# Mutating a minibinder against 2-amino-3-carboxymuconate-6-semialdehyde decarboxylase

The target is a sequence from 2-amino-3-carboxymuconate-6-semialdehyde decarboxylase, an enzyme of tryptophan breakdown. Its site is a β-strand available for pairing, flanked by loops and helices.

Target sequence: MKVDIHNHILPKEWPNLKERYGYGGWVQLQHCCAGKANMMKDDSLFRVIDEKCWSPEARIKDMDKTGVTVQALSTVPVMFSYWAKPEDTLDLSQIVNNDLANTVKRHPDRFVAMGTLPMQAPELAVKEMKRCKNELGFTSFQIGSHVNTWNLNESELDPIYEFCNCQQRN

Starting binder, 75 residues: ENYAASVIKKAEGAKEPITIVIEPLGTPEELGMTDEEMIAMLQEKAQEVTDTLERLGKKNGIKVTIRAFVHPVNN

Computed backbone of the complex, before any changes:
């Protein structure tokens, strides 16, 4: 059995975030032709991506060809959105984490999920981590190498780490 | 029953360590680093988390790993 823990996937689609939140800077997909999509950041092309980047089924075909049995899936770093208003980052994290959960539910023998969190707002991050663990069954979480100006030892982040320890207690 | 099921589920969750995966916020080229420099930076960030866990008195309930893959095999 071969397990690969470095894999990014996006939802096939999500609400228009500029309209939903009222300001720019967000990433959207623009599906433009068979098997391809433009990742747009406002009016700028960020990256052209292939179907495997949003389709679990297309990704499984590649996994079968390369002998990979299980992938650990997470969203791409540009979706972390630590720069945004905390409640909007939370809302987007929930959209992303729900899609990851659905992917694992559809293919429980092929995928495990790594949740994303609104790390710039530690109380909201704990709220989402609790939801992911207790409702979605996640035990892994992906965080950036820093959170805006915070290094990962920033004491503001302590509640996130303390939550993990409380879950290990009886 | 619902209360008992909740207690059992919570205890079962307590047996699995939580894994924190540290993701670089850019490619080596975007950050002006070699691959080796990026791995060292991510190891330093993992140590920041480990040091914090020790400061908070955490047990062996959290596993910290870094993202080691650099390029497009993953997307």
């Amino acid at each position: 059995m071969k397990v690969d823990i470095h894999n990014h996937i996006l939802p096939k689609e999500w609400p228009n975030l500029k309209e939903r939140y009222g300001y720019g800077g967000w990433v959207q997909l623009q599906h433009c032709c068979a098997g391809k999509a433009n990742m747009m950041k406002d009016d700028s092309l960020f990256r052209v991506i292939d179907e495997k980047c949003w389709s679990p089924e297309a990704r499984i075909k590649d996994m079968d060809k390369t002998g990979v049995t299980v992938q650990a899936l997470s969203t791409v770093p540009v979706m972390f959105s630590y720069w945004a208003k905390p409640e909007d980052t939370l809302d987007l994290s929930q959209i992303v984490n729900n899609d990851l959960a659905n992917t694992v539910k559809r293919h429980p023998d092929r995928f495990v999920a790594m949740g994303t969190l609104p790390m710039q707002a530690p109380e909201l991050a704990v709220k989402e981590m609790k939801r992911c663990k207790n409702e979605l069954g996640f035990t892994s979480f992906q965080i950036g190498s820093h959170v805006n100006t915070w290094n990962l030892n920033e004491s503001e982040l302590d509640p996130i780490y303390e939550f993990c320890n409380c879950q290990q207690r009886n | 029953e619902n209360y008992a099921a909740s207690v059992i589920k919570k205890a079962e969750g307590a047996k699995e360590p939580i894994t924190i995966v540290i993701e670089p916020l850019g490619t080596p080229e975007e950050l002006g680093m070699t691959d080796e420099e990026m791995i060292a930076m991510l190891q330093e960030k993992a140590q920041e988390v480990t040091d914090t866990l020790e400061r908070l008195g955490k047990k062996n309930g959290i596993k910290v790993t870094i993202r080691a893959f650099v390029h497009p095999v993953n997307n």

All structures and outcomes here are computed, and none has been tested by experiment.

The binder's second strand pairs its backbone with target Thr139, Phe141, Ile143 and Ser145, while its helix lies across target Leu152 and Tyr161. Each variant is made from the best design so far, the incumbent, and compared with it. Mutations carry forward only when a variant becomes the incumbent.

## G13Y/V21I/P24Q

Binder Val21 rests on target Met114, Pro24 grazes target Pro77 and Ser145, and Gly13 has no steady partner. The variant is a poorer predicted binder. Ile21 keeps valine's contacts and Gln24 hydrogen-bonds to target Ser145, but binder Met41 loses that serine and Glu48 loses target Leu152. Loosening the helix may outweigh the new bond.

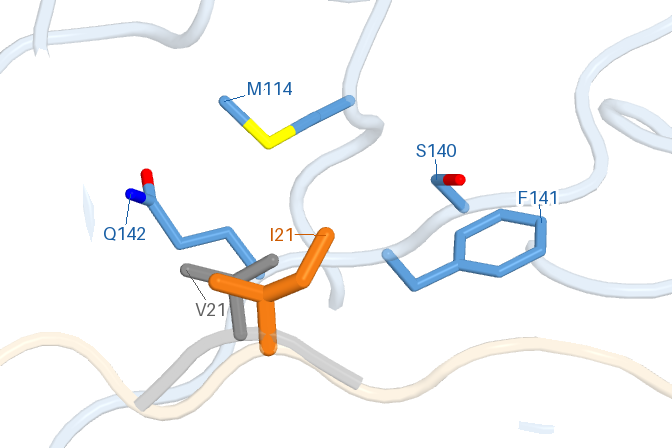
V21I beside target Met114 and Phe141, with the old side chain gray, the new one orange and target residues blue. The close-ups each come from a single predicted structure, whose polar contacts are dashed; the discussion ignores those that don't recur across predictions.

## L25R/G61M/R67Q

Binder Leu25 lies against target Phe80, Gly144 and His146, whereas Gly61 and Arg67 make no lasting contact. Predicted binding is poorer. Arg25 adds target Tyr82 and a bond to the His146 backbone, Met61 reaches target Asn165, and Gln67 bonds to target Ile5. Contacts lost elsewhere, with target Tyr161 and His6, may offset these gains.

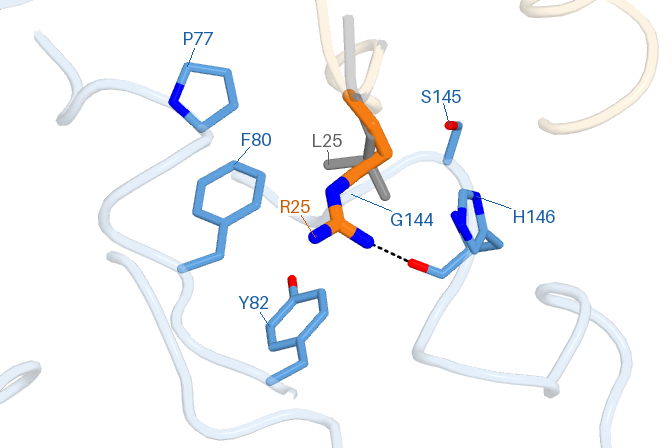
L25R near target Phe80, Tyr82 and His146.

## K58N/R67Y/N75L

Of these binder residues, only the terminal Asn75 engages the target, at His8. The result is a comparable predicted binder. Leu75 finds a hydrophobic patch including target Leu10, Met39 and Ile49, Tyr67 meets target Ile5, His6 and Met114, and Asn58 touches target Asn165. The contacts do not explain why this brings no gain.

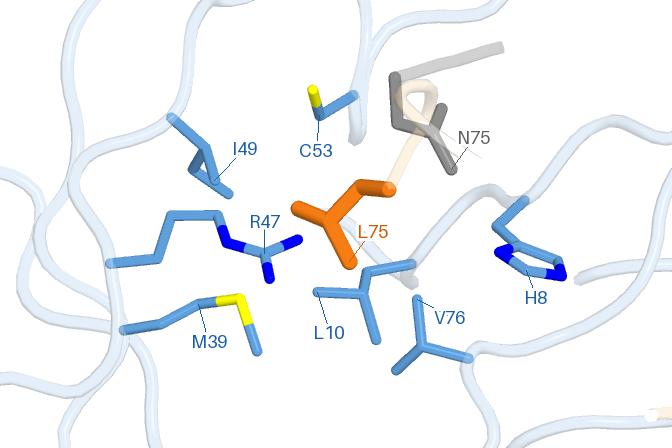
N75L among target His8, Leu10, Met39 and Ile49.

## I22R/E23P/L25A

Binder Ile22 sits against target Ile143, Ser145 and Leu152. Glu23 pairs with the target strand and bonds to target His8 and Gln142, while Leu25 covers target Phe80. This is a far poorer predicted binder, and it cannot be placed reliably on the target. Proline lacks the amide hydrogen used in strand pairing, and arginine brings charge to a hydrophobic spot, so either could be responsible.

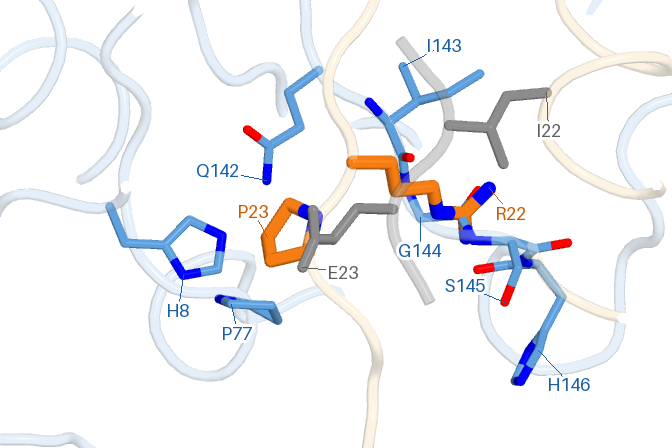
E23P and I22R laid onto the earlier pose, near target His8, Gln142 and Ile143.

## M41A/L42E/E48D

In the binder helix, Met41 contacts target Ser145, Leu42 only brushes it, and Glu48 holds target Leu152 and Asn153. The mutations give a poorer predicted binder. Ala41 loses its contact, Glu42 stays marginal, and Asp48 keeps only target Asn153, giving up the bond to the Leu152 backbone. The shorter side chains probably lack the reach.

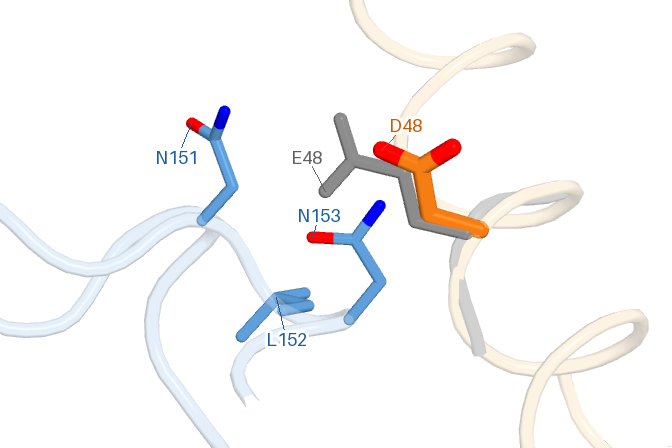
E48D beside target Asn151, Leu152 and Asn153.

## A14G/L42W/F69Q

Binder Ala14 and Phe69 have no steady target partner, and Leu42 sits at the edge of target Ser145. The variant is a far poorer predicted binder. Trp42 now leans on that serine while binder Met41 leaves it, and the other new residues remain unengaged. So small an exchange hardly explains the drop, which may reflect disturbed packing within the binder.

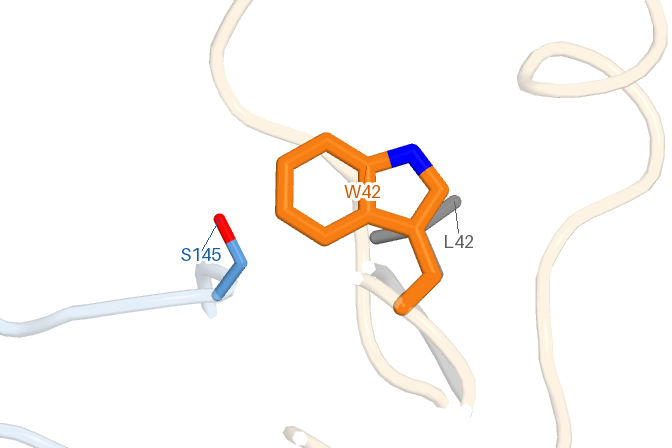
L42W next to target Ser145.

## T19L/L25F/E48D

Binder Thr19 pairs with target Thr139 and Phe141, Leu25 meets target Phe80, and Glu48 bonds to target Leu152. Predicted binding is essentially unchanged. Leu19 preserves the pairing, Phe25 adds target Tyr82, and Asp48 trades target Leu152 for a bond to Asn151. Gains and losses may cancel.

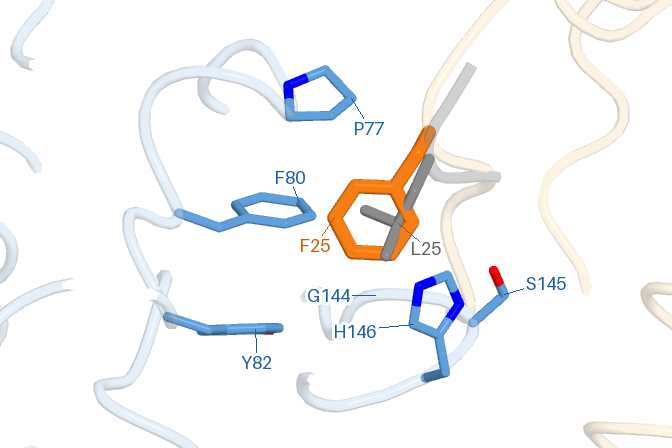
L25F near target Phe80, Tyr82 and His146.

## K58S/F69H/N75F

Binder Asn75 bonds to the backbone of target His8, while Lys58 and Phe69 lack stable contacts. As a predicted binder, the variant is level with the incumbent. Ser58 and His69 scarcely reach the target, but Phe75 settles against target Leu10, Ile49 and their neighbors. As with leucine, filling this patch from the chain's end seems to offer little.

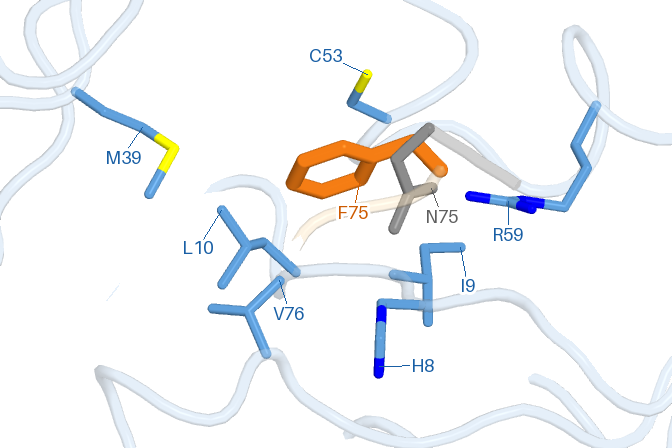
N75F among target His8, Ile9, Leu10 and Val76.

## A11P/L25F/T52S

Binder Ala11 has no steady contact, Leu25 touches target Phe80, Gly144 and His146, and Thr52 rests on target Tyr161. This variant is a better predicted binder and becomes the incumbent.

The pose shifts, with Phe25 extending to target Tyr82, Ser52 staying on target Tyr161, and Pro11 still unengaged. A ring plausibly suits the aromatic patch. However, L25F brings no net gain alongside T19L/E48D, so it cannot take sole credit.

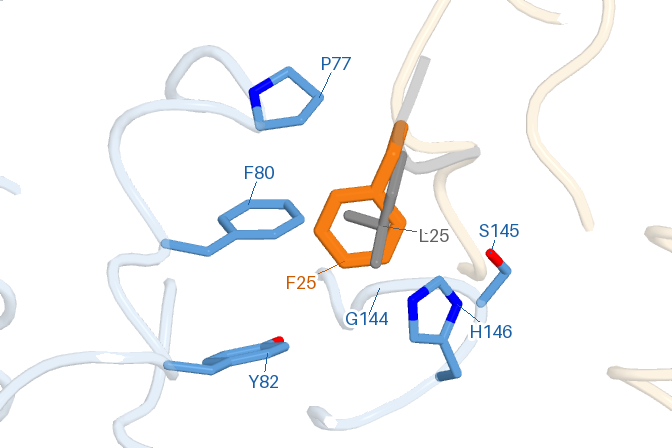
L25F beside target Phe80, Tyr82, Gly144 and His146.

## Y3H/F25Y/L56I

In the new incumbent, Tyr3 touches target Asp4, Phe25 covers the aromatic patch, and Leu56 meets target Asp158 and Glu162. The outcome is a similar predicted binder. In a shifted pose, His3 loses its contact and Ile56 keeps leucine's partners. Tyr25 exchanges target Tyr82 for Pro77 and bonds to the target His146 backbone, suggesting that either ring fits.

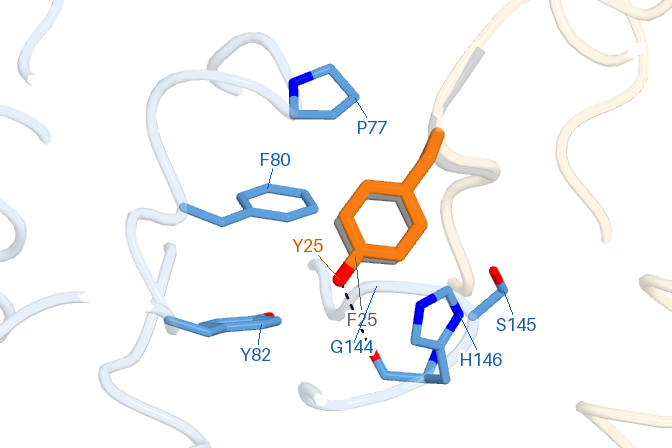
F25Y near target Pro77, Phe80, Tyr82 and His146.

## E1D/F69R/V70M

Binder Phe69 now lies on target Asp4, while Glu1 and Val70 make no steady contact. Predicted binding stays about the same. Arg69 hydrogen-bonds to target His8 instead, and Asp1 and Met70 find no partner. One peripheral contact apparently substitutes for another.

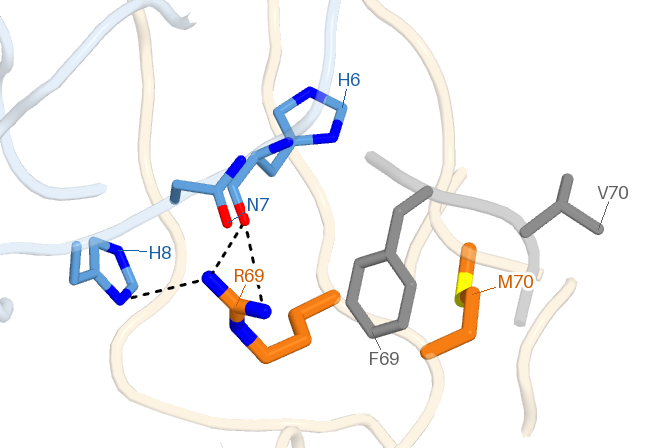
F69R and V70M near target His6, Asn7 and His8, with the old binder laid onto the new pose.

## A5R/I8L/F69L

Binder Ala5 and Ile8 lack regular partners, and Phe69 contacts target Asp4. The variant is neither a better nor a poorer predicted binder. Arg5 stays free, Leu8 reaches target Val70, and Leu69 nearly lets go of target Asp4, implying that the ring is dispensable in this combination.

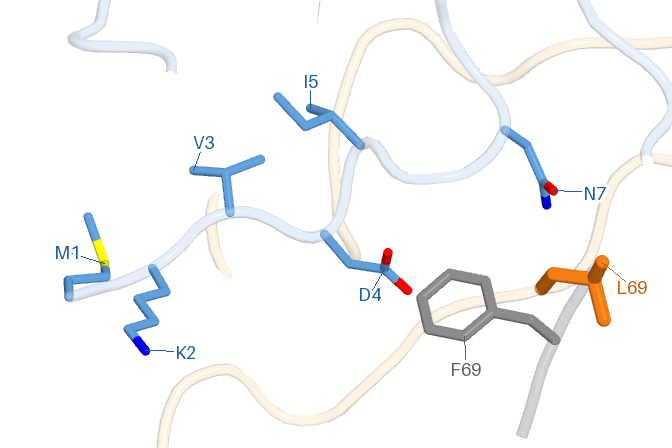
F69L beside target Val3, Asp4 and Ile5.

## E48W/V49I/L56Q

Binder Glu48 bonds to the backbone of target Leu152, Val49 bridges target Leu152 and Tyr161, and Leu56 spans target Asp158 and Glu162. A poorer predicted binder results. Trp48 still covers the loop but loses the bond, Ile49 loses target Leu152, and Gln56 loses target Glu162. The helix probably fits less snugly, despite new hydrogen bonds nearby.

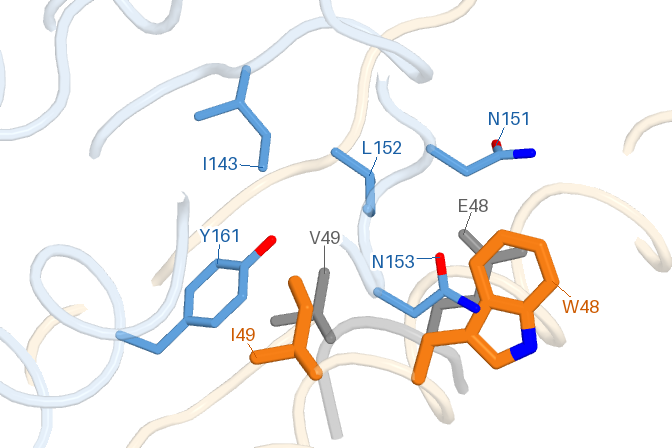
E48W and V49I near target Leu152, Asn153 and Tyr161.

## D35M/K45E/F69A

Binder Lys45 touches target Ser145 and bonds to target Asn151, Phe69 meets target Asp4, and Asp35 has no steady partner. The variant is a poorer predicted binder. Glu45 keeps the serine but loses the bond, while Ala69 and Met35 make no lasting contact. The charge reversal is a plausible cause, although removing the ring may contribute.

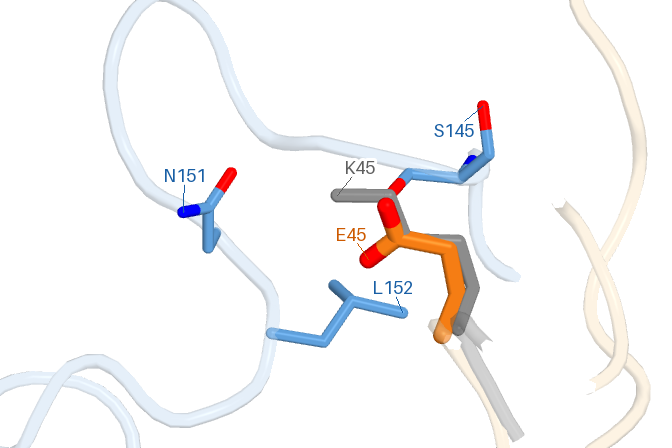
K45E beside target Ser145, Asn151 and Leu152.

## E23V/E48T/K58N

Binder Glu23 bonds through its side chain to target His8 and Gln142, Glu48 bonds to target Leu152, and Lys58 skims target Asn165. Predicted binding holds steady. Those bonds disappear, but Val23 preserves strand pairing, Thr48 still touches target Leu152, and Asn58 remains marginal. The backbone at position 23 therefore seems more important than its carboxylate.

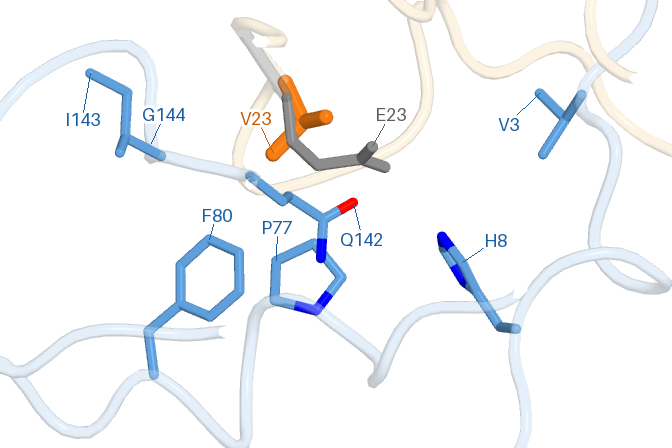
E23V near target His8, Phe80 and Gln142.

## T19Y/I22W/K58Q

Binder Thr19 pairs with target Thr139 and Phe141, Ile22 nestles against target Ile143, Ser145 and Leu152, and Lys58 grazes target Asn165. These mutations make a far poorer predicted binder. The pose shifts, Tyr19 loses its pairing with target Thr139, Trp22 loses target Ser145, and Gln58 disengages. The bulky rings likely distort the paired strands.

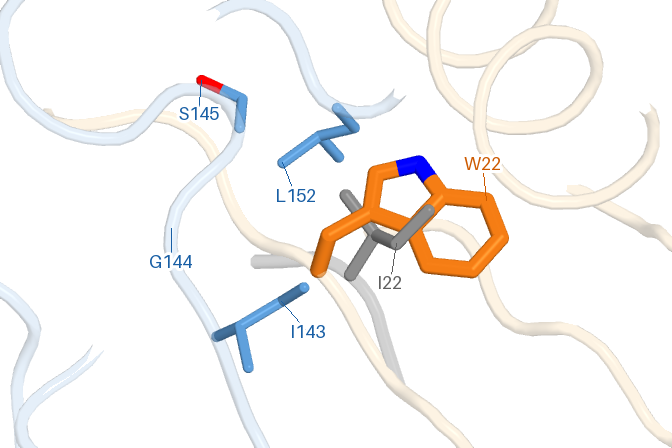
I22W among target Ile143, Ser145 and Leu152.

## K9V/T27D/I62F

Binder Ile62 contacts target Cys164, Asn165 and Gln168, whereas Lys9 and Thr27 have no steady partners. The variant is a far better predicted binder and replaces the incumbent.

Phe62 rests on target Cys166, Val9 brushes target Cys164 and Asn165, and Asp27 stays free. The pose shifts, binder Pro11 meets target Asn165 and Gln167, and Glu23 gains a bond to target His6. This reseating may explain the gain, but no single mutation is isolated.

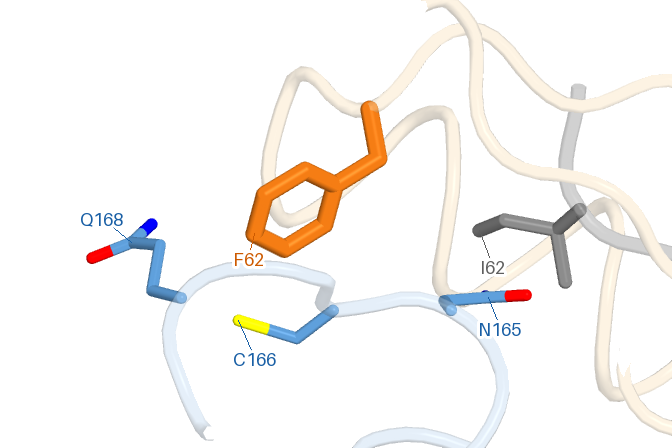
I62F near target Asn165, Cys166 and Gln168, with the old binder laid onto the new pose.

## K9V/A11P/L25F/T27D/T52S/I62F together

The best design combines A11P/L25F/T52S with K9V/T27D/I62F and is a far better predicted binder than the start.

Final sequence: ENYAASVIVKPEGAKEPITIVIEPFGDPEELGMTDEEMIAMLQEKAQEVTDSLERLGKKNGFKVTIRAFVHPVNN

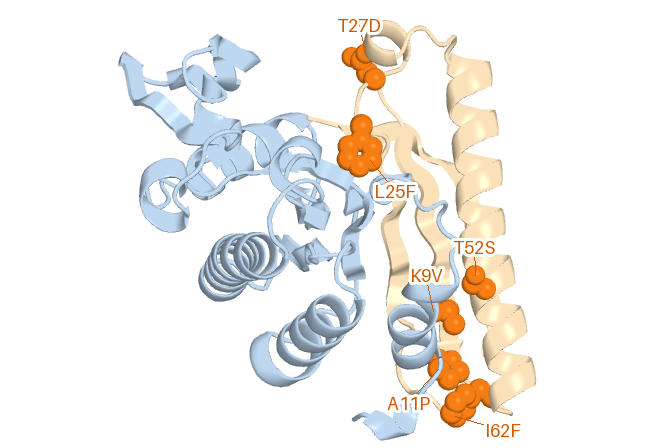
The final complex, with the target pale blue, the binder pale orange and side chains that differ from the start as orange spheres.

The predictions favor a binder whose residues 19, 21 and 23 pair their backbones with the target strand, with a compact hydrophobic residue such as Ile22 against target Ile143 and Leu152. Along the binder helix, they favor keeping Met41 on target Ser145, Lys45 bonded to target Asn151, a residue at 48 that reaches target Leu152, and aliphatic side chains at 49, 53 and 56 around target Tyr161. Aromatic residues at binder positions 25 and 62, facing target Phe80 and Cys166 respectively, accompany the improvements, as does Pro11, though each is tested only with other mutations.

With the same caution, the predictions argue against proline, buried charge or bulky rings in the pairing strand, and against helix mutations that give up the target loop from Ser145 to Asn153. Extra hydrophobic contact at the binder's C-terminus brings no predicted benefit.